The target is a DUF4376 domain-containing protein from Novosphingobium.

Target sequence: MAHIFHIEREGHGGDPQPISLPEWTEVVARVEGVRMAHGDACAINPLTEDRIVIPNRGGDVELFRPDCQQWMRALWWTPEGTVRFAAPATDEDPVVQTAKVLAAQLEARVVDDDGRVYN

Starting nanobody, numbered sequentially along the chain: EVQLVESGGGLVQTGGSLRLSCTASGSISSLEFVGWYRQVPGTQYELVAGIDRDGLTYYEDSVKGRFTISRDNAKNTLYLQMNSLKPEDTGMYYCAGGLGYFQLSSWGQGTQVTVSS

Predicted structure:
């Protein structure tokens, strides 16, 4: 089962074509339902119930979740020039369709960790 | 579910070194991201160092050059080598991992690091 999905770009001959942080930022600004996250992420340690601060390294993106009416972190950019997000929890999760829109703007593809391409 | 158990904490003098270990009950390679988080007294937990499945490493600015994270998938173990320790490094250190550095699903119970003057 695929656990992680990628937005990645390849040139001629299959060479990686990195997505830059400025490109990522610009595309996110144009697509509805996503926005650049500001500040660090927070999580709750389930063993201690403490809040955990997870530094934003740049390029974290929030996705609007209609089911709970909240913006939630969903995608993150990596220094290798790829974007990653977790596999959708349900078929109604908008993340894959939104990722396809983002990928189209970047001339990139959505691929899972089993190598399947999502057009 | 992957269970994580930390070890290697203890008392050390300023300038000393410690090596933390985090051993997984299942395959540690099933975690896309795994890292060390610390709670400094009076603060929230923060990512100290992390490593993803591709081997890309992440460090808090205050530990760069002093701490080294590594992963041995054959031993199901994550390591944090901590050199040139300072009193400010004192805290409870947790190993945690999951699908991404903010989507954590597995946690340890922590190991105490105390750095004396």
């Amino acid at each position: 089962m695929a656990h992680i999905f990628h937005i990645e770009r390849e040139g001629h001959g299959g060479d990686p074509q990195p997505i830059s942080l400025p490109e990522w930022t610009e595309v996110v600004a144009r697509v509805e339902g996503v926005r650049m996250a500001h500040g660090d992420a927070c999580a709750i340690n389930p063993l201690t119930e403490d809040r955990i601060v997870i530094p934003n390294r740049g390029g974290d993106v929030e996705l609007f979740r209609p089911d709970c009416q909240q913006w939630m972190r969903a995608l993150w950019w990596t220094p290798e020039g790829t974007v990653r997000f977790a596999a959708p929890a349900t078929d109604e999760d908008p993340v894959v369709q939104t990722a396809k829109v983002l990928a189209a703007q970047l001339e990139a593809r959505v691929v899972d960790d089993d190598g399947r391409v999502y057009n | 579910e992957v269970q994580l158990v930390e070890s290697g904490g203890g008392l050390v003098q300023t300038g000393g070194s410690l090596r933390l270990s985090c051993t997984a009950s299942g395959s540690i390679s099933s975690l896309e991201f795994v890292g060390w988080y610390r709670q400094v007294p009076g603060t929230q937990y923060e990512l100290v160092a992390g490593i993803d499945r591709d081997g890309l490493t992440y460090y808090e600015d205050s530990v760069k050059g002093r701490f080294t994270i590594s992963r041995d998938n054959a031993k199901n173990t994550l390591y944090l080598q901590m050199n040139s320790l300072k009193p400010e490094d004192t805290g409870m250190y947790y190993c945690a991992g999951g699908l991404g550095y903010f989507q954590l699903s597995s946690w340890g119970q922590g190991t105490q690091v105390t750095v004396s003057s």

All structures and binding effects described here are computational predictions, with no experimental measurement behind them.

Round 1 tests L56Y in CDR2, and the variant is predicted to bind more strongly. The leucine only grazes the target's T78, P79 and E80, whereas the tyrosine rests against P79 and E80 and hydrogen-bonds to E80. A polar group may suit this acidic loop better than a purely greasy one. Neighbors also adjust, with the binder's D52 moving its salt bridge from the target's R84 to R57. The L56Y variant becomes the parent.

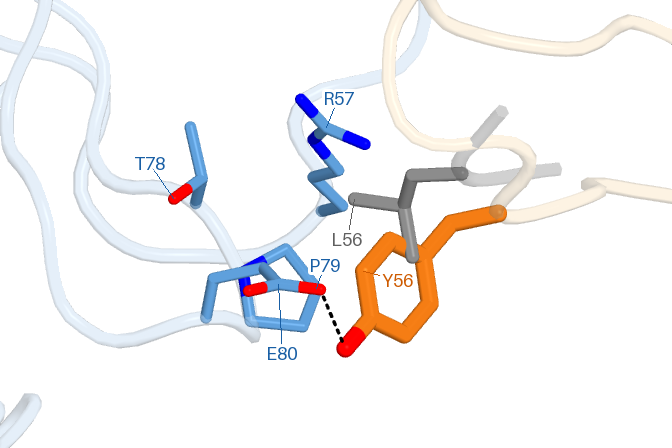
L56Y beside the target's R57, T78, P79 and E80, with the old side chain in gray, the new one in orange and target residues in blue. The close-ups each come from a single predicted structure, whose polar contacts are dashed; the discussion ignores those that don't recur across predictions.

In round 2, R53V and Y56G together seem to diminish predicted affinity. In the parent, the binder's R53 forms a salt bridge with the target's D113 and a hydrogen bond with H6, though it lies near the like-charged R84. Valine cannot make those bonds, and glycine has no side chain to offer the target's P79 and E80. The variant has no reliable pose, and the two CDR2 mutations cannot be judged separately. Neither is kept.

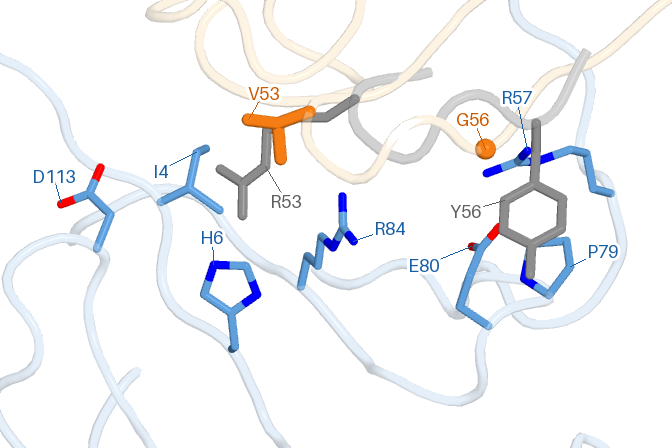
R53V and Y56G with the target's I4, H6, R57, P79, E80, R84 and D113.

Round 3 turns to CDR3, where modelling F102I suggests much poorer binding to the target. The parent's phenylalanine nestles against the target's strand residues D60, R73, A74, L75 and W76. Isoleucine is also hydrophobic, but it is shorter and branches near the backbone, so it probably cannot fill the space of a flat ring. No dependable pose emerges, and F102 stays.

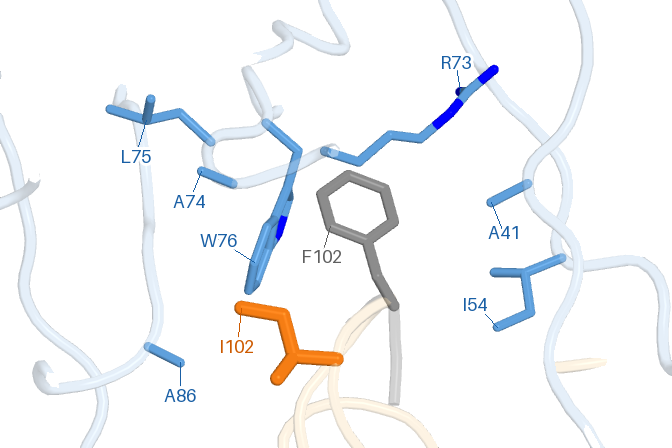
F102I among the target's A41, I54, R73, A74, L75, W76 and A86.

The Y101P variant of round 4 is expected to bind far less strongly. This CDR3 tyrosine lies against the target's I54, R57 and W76 and hydrogen-bonds to the backbone of P55. Proline removes both the aromatic ring and the hydroxyl, and it may also distort the loop that presents the binder's F102. Without a trustworthy pose these explanations cannot be separated. The parent is unchanged.

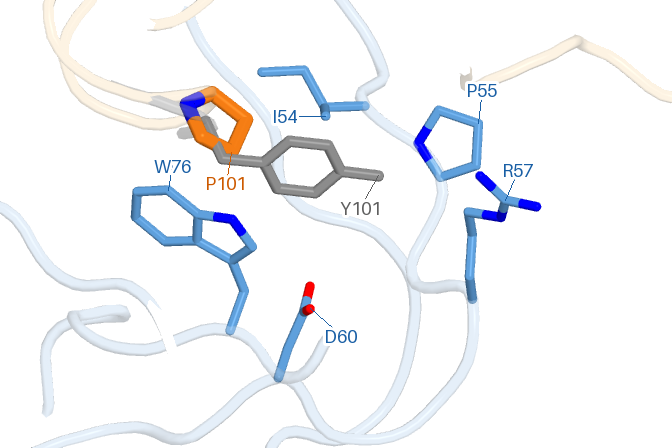
Y101P with the target's I54, P55, R57, D60 and W76.

Round 5 pairs R53Y with Y58Q in CDR2, which seems to weaken predicted affinity. The binder's Y53 touches the target's H3 and D113 but gives up the arginine's salt bridge to D113 and hydrogen bond to H6. The binder's Q58 still meets the target's R57, without the tyrosine's hydrogen bond. The pose shifts as well, separating the binder's E32 from the target's W76 and R84. Lost polar pairings are a plausible cause, though neither mutation is isolated, and both are dropped.

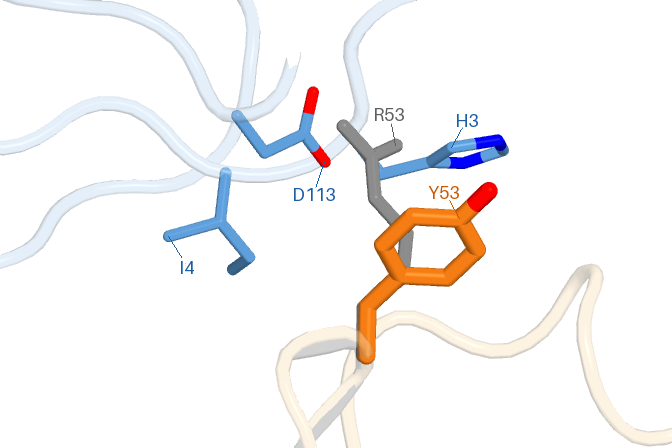
R53Y near the target's H3, I4 and D113, with the old binder laid onto the new pose.

For round 6, modelling Y56S suggests essentially unchanged binding. The serine makes no lasting contact with the target, so the tyrosine's packing against P79 and E80 and its hydrogen bond to E80 disappear at no evident cost. The contacts do not explain this, and it cautions against crediting the round 1 gain to the ring: replacing leucine with something polar may matter as much. The parent keeps Y56.

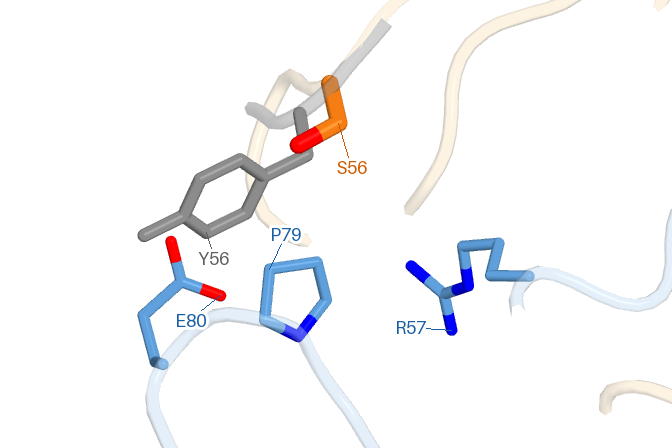
Y56S beside the target's R57, P79 and E80.

The round 7 variant, D52W with F102M, is predicted to bind far less strongly. Tryptophan puts a bulky, neutral group where the binder's D52 forms a salt bridge with the target's R57. Methionine replaces the ring lying against the target's R73, A74 and W76 with a flexible chain. Either could be damaging, and the variant cannot be placed with confidence. Both mutations are set aside.

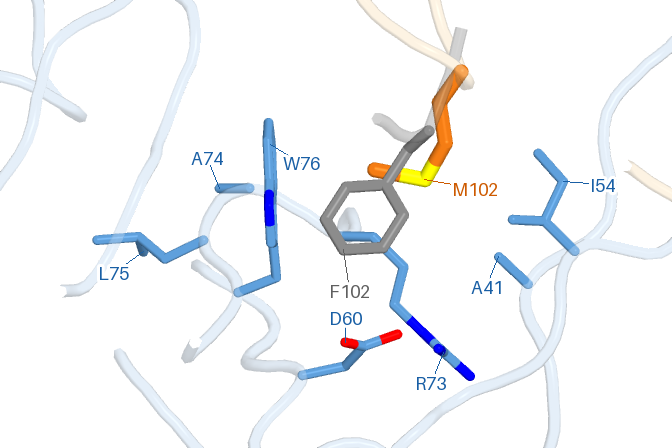
F102M among the target's A41, I54, D60, R73, A74, L75 and W76.

In round 8, D52N and Y58F seem to diminish predicted affinity sharply. Both parent residues engage the target's R57, the aspartate through a salt bridge and the tyrosine through packing and a hydrogen bond. The mutations preserve shape while removing a charge and a hydroxyl, yet no reliable pose remains. This points to polar chemistry mattering in this part of CDR2, without showing which loss counts more. The parent stands.

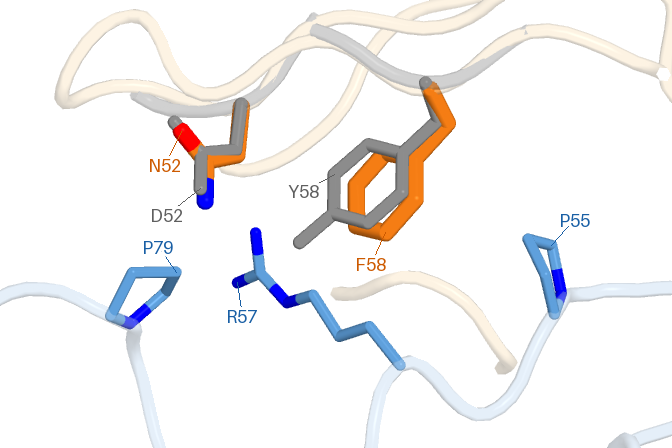
Y58F and D52N near the target's P55, R57 and P79, with the variant laid onto the earlier design's pose.

Modelling F102D in round 9 suggests much poorer binding to the target. Aspartate removes the ring's contacts with the target's A74, L75 and W76 and would bring a negative charge near the target's D60. The variant yields no credible pose. Since hydrophobic isoleucine also fares badly, the common problem is probably the missing aromatic bulk. F102 is retained.

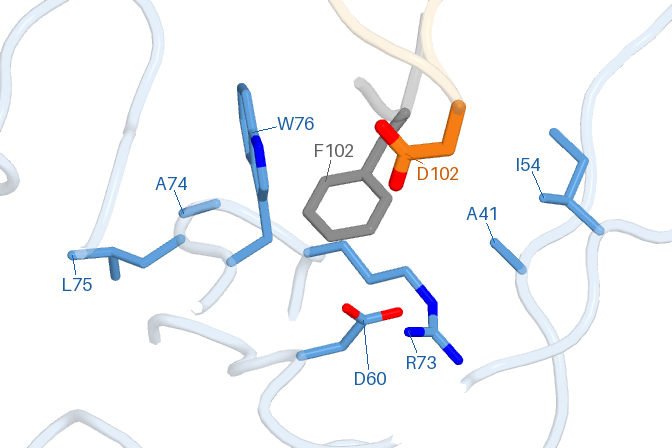
F102D among the target's A41, I54, D60, R73, A74, L75 and W76.

Round 10 combines D52E with L99R, and the variant is predicted to bind far more strongly. The longer acid at binder position 52 leaves the target's R57 to lie against R84 and form a salt bridge with it. In CDR3, the leucine's contact with the target's H3 gives way to an arginine that reaches A89 and hydrogen-bonds to the backbone of A87. Added reach may help at both sites, but the credit belongs to the pair. Meanwhile, the binder's E32 leaves the target's W76 and R84 for H3 and I4, close to the acidic D113. Both mutations enter the parent.

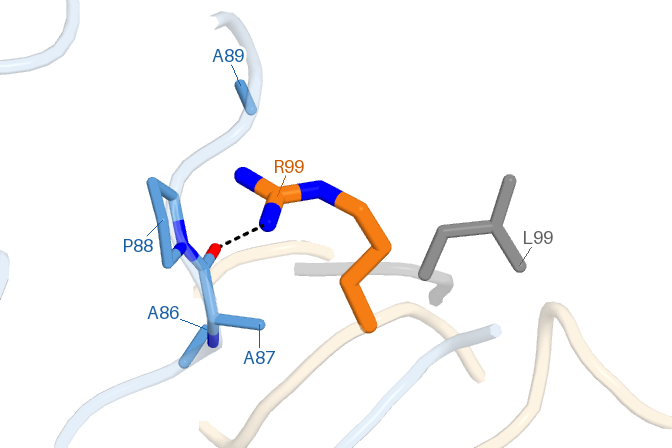
L99R with the target's A86, A87, P88 and A89, with the old binder laid onto the new pose.

In round 11, Y56F seems to lower predicted affinity. Phenylalanine keeps the tyrosine's contacts with the target's T78, E80 and R84 but loses the hydrogen bond to E80, and the binder's Y58 slips off the target's R57. Serine is tolerated without that bond in the earlier parent, so the cost may come from placing a wholly nonpolar group among charged residues. That reading also fits the starting leucine. Y56 stays.

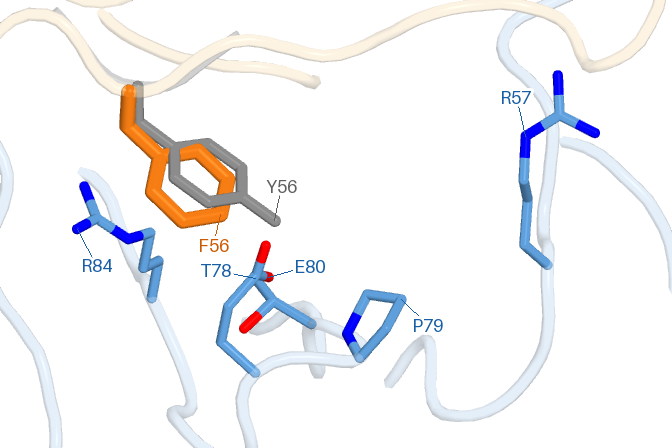
Y56F with the target's R57, T78, P79, E80 and R84.

For round 12, modelling E52H with L104V suggests much poorer binding. The histidine touches the target's R57, and the glutamate's salt bridge with R84 is gone. In CDR3, the valine meets the target's A43 and I52, where the leucine only brushes I54, and the overall pose shifts. Loss of the acid is a likely contributor, although the valine's effect cannot be separated from it. Neither mutation is carried forward.

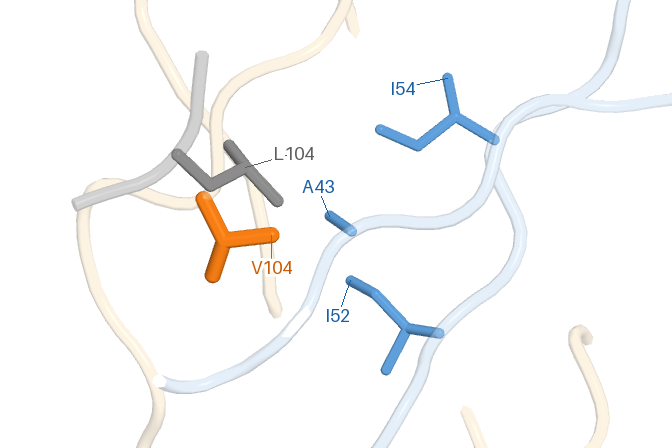
L104V beside the target's A43, I52 and I54.

The E32A variant of round 13 is expected to bind more strongly. In the parent, this CDR1 glutamate contacts the target's H3 and I4 but sits close to the like-charged D113. Alanine keeps those contacts, adds one with the target's A2 and removes the charge, while the binder's R53 gains a salt bridge to the target's D114. Relief of repulsion beside this acidic pair is the likely explanation. E32A joins the parent.

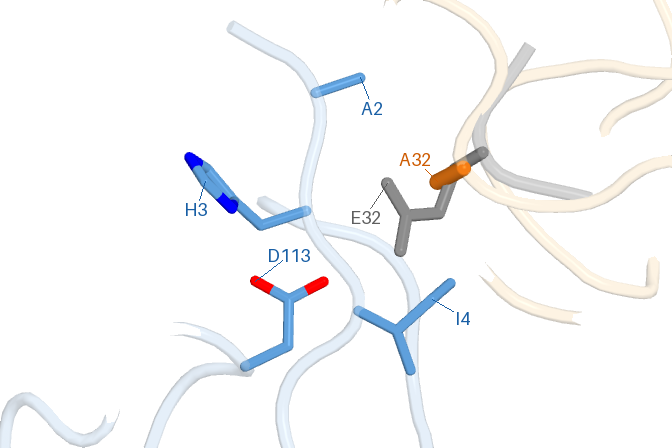
E32A with the target's A2, H3, I4 and D113.

Round 14 introduces E52R and Y58I, which together seem to reduce predicted affinity greatly. The parent's E52 lies against the target's I4 and pairs with R84, so an arginine there would turn attraction into repulsion. Isoleucine removes the ring that rests on the target's R57 and the hydrogen bond that now goes to W76. No dependable pose is found, and either mutation could be responsible. Both are discarded.

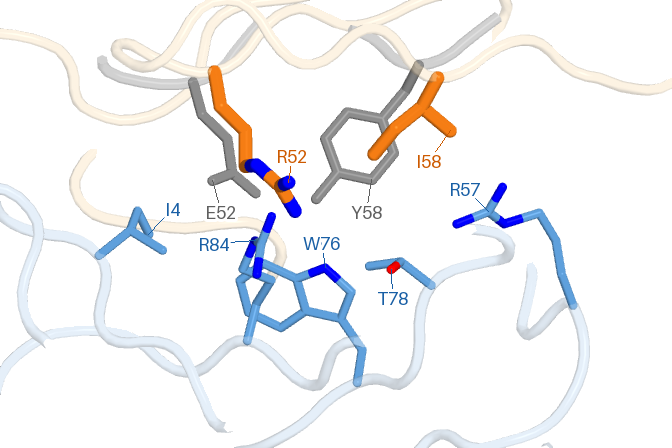
E52R and Y58I with the target's I4, R57, W76, T78 and R84.

Modelling S30H in round 15 suggests about the same binding to the target. The CDR1 serine only skims the target's A2, while the histidine reaches M1. That contact with the probably mobile end of the chain may be worth little, or it may be offset as the binder's R53 loses its packing against the target's H3 and the binder's D54 nears the target's D113. The parent keeps S30.

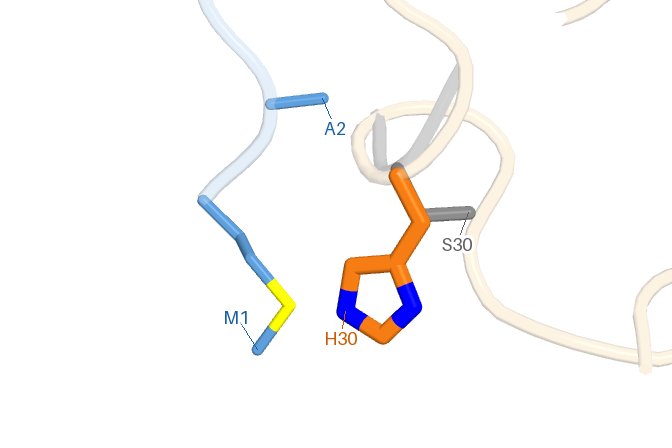
S30H near the target's M1 and A2.

The S30N variant of round 16 is predicted to bind about as strongly as the parent. Like serine, asparagine makes only glancing contact with the target's A2. Together with the histidine result, this suggests a peripheral position that tolerates different polar side chains. The mutation is not adopted.

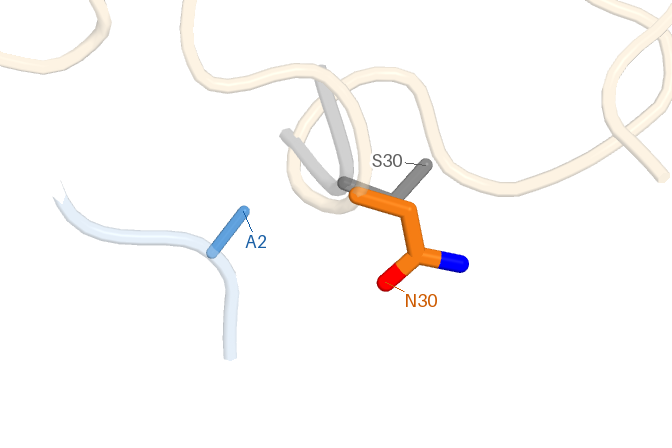
S30N near the target's A2.

The best design overall carries E32A, D52E, L56Y and L99R. It has a confidently modelled interface and is predicted to bind far more strongly than the starting nanobody.

Final sequence: EVQLVESGGGLVQTGGSLRLSCTASGSISSLAFVGWYRQVPGTQYELVAGIERDGYTYYEDSVKGRFTISRDNAKNTLYLQMNSLKPEDTGMYYCAGGRGYFQLSSWGQGTQVTVSS

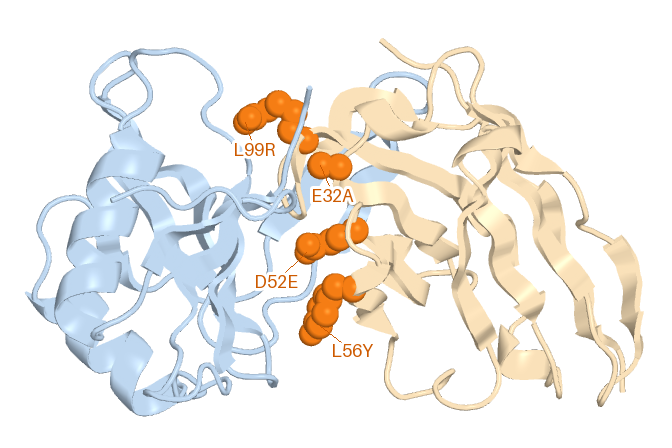
The whole final complex, with the target in pale blue, the binder in pale orange and side chains that differ from the start as orange spheres.

For this target, the predictions favor aromatic side chains at binder positions 101 and 102, against the strands bearing the target's I54, A74 and W76. Proline at 101 and isoleucine or aspartate at 102 are each very costly. The binder's framework also contributes in the model, though no round tests it: Y45 makes backbone hydrogen bonds with the target's R51 and V53, and Y37 and W107 lie against the target's I52.

In CDR2, the predictions favor complementary charges and polar groups. The binder's E52 and D54 pair with the target's R84, the binder's R53 pairs with the target's D113 and D114, and the binder's Y58 engages the target's R57 and W76. Every variant that removes the acid at 52, the arginine at 53 or the tyrosine at 58 fares worse, though always with a second mutation present. Binder position 56 prefers tyrosine to leucine or phenylalanine, and serine does as well as tyrosine in the parent where it is tried. Arginine at binder position 99, reaching the target's A87 and A89, is favored in combination with E52.

In CDR1, the predictions favor a small, neutral residue at position 32 once it sits near the target's D113, while position 30 accepts serine, histidine or asparagine. The main things to avoid are losing the CDR3 rings, stripping CDR2 of its charges and polar groups, and placing an acid beside the target's D113.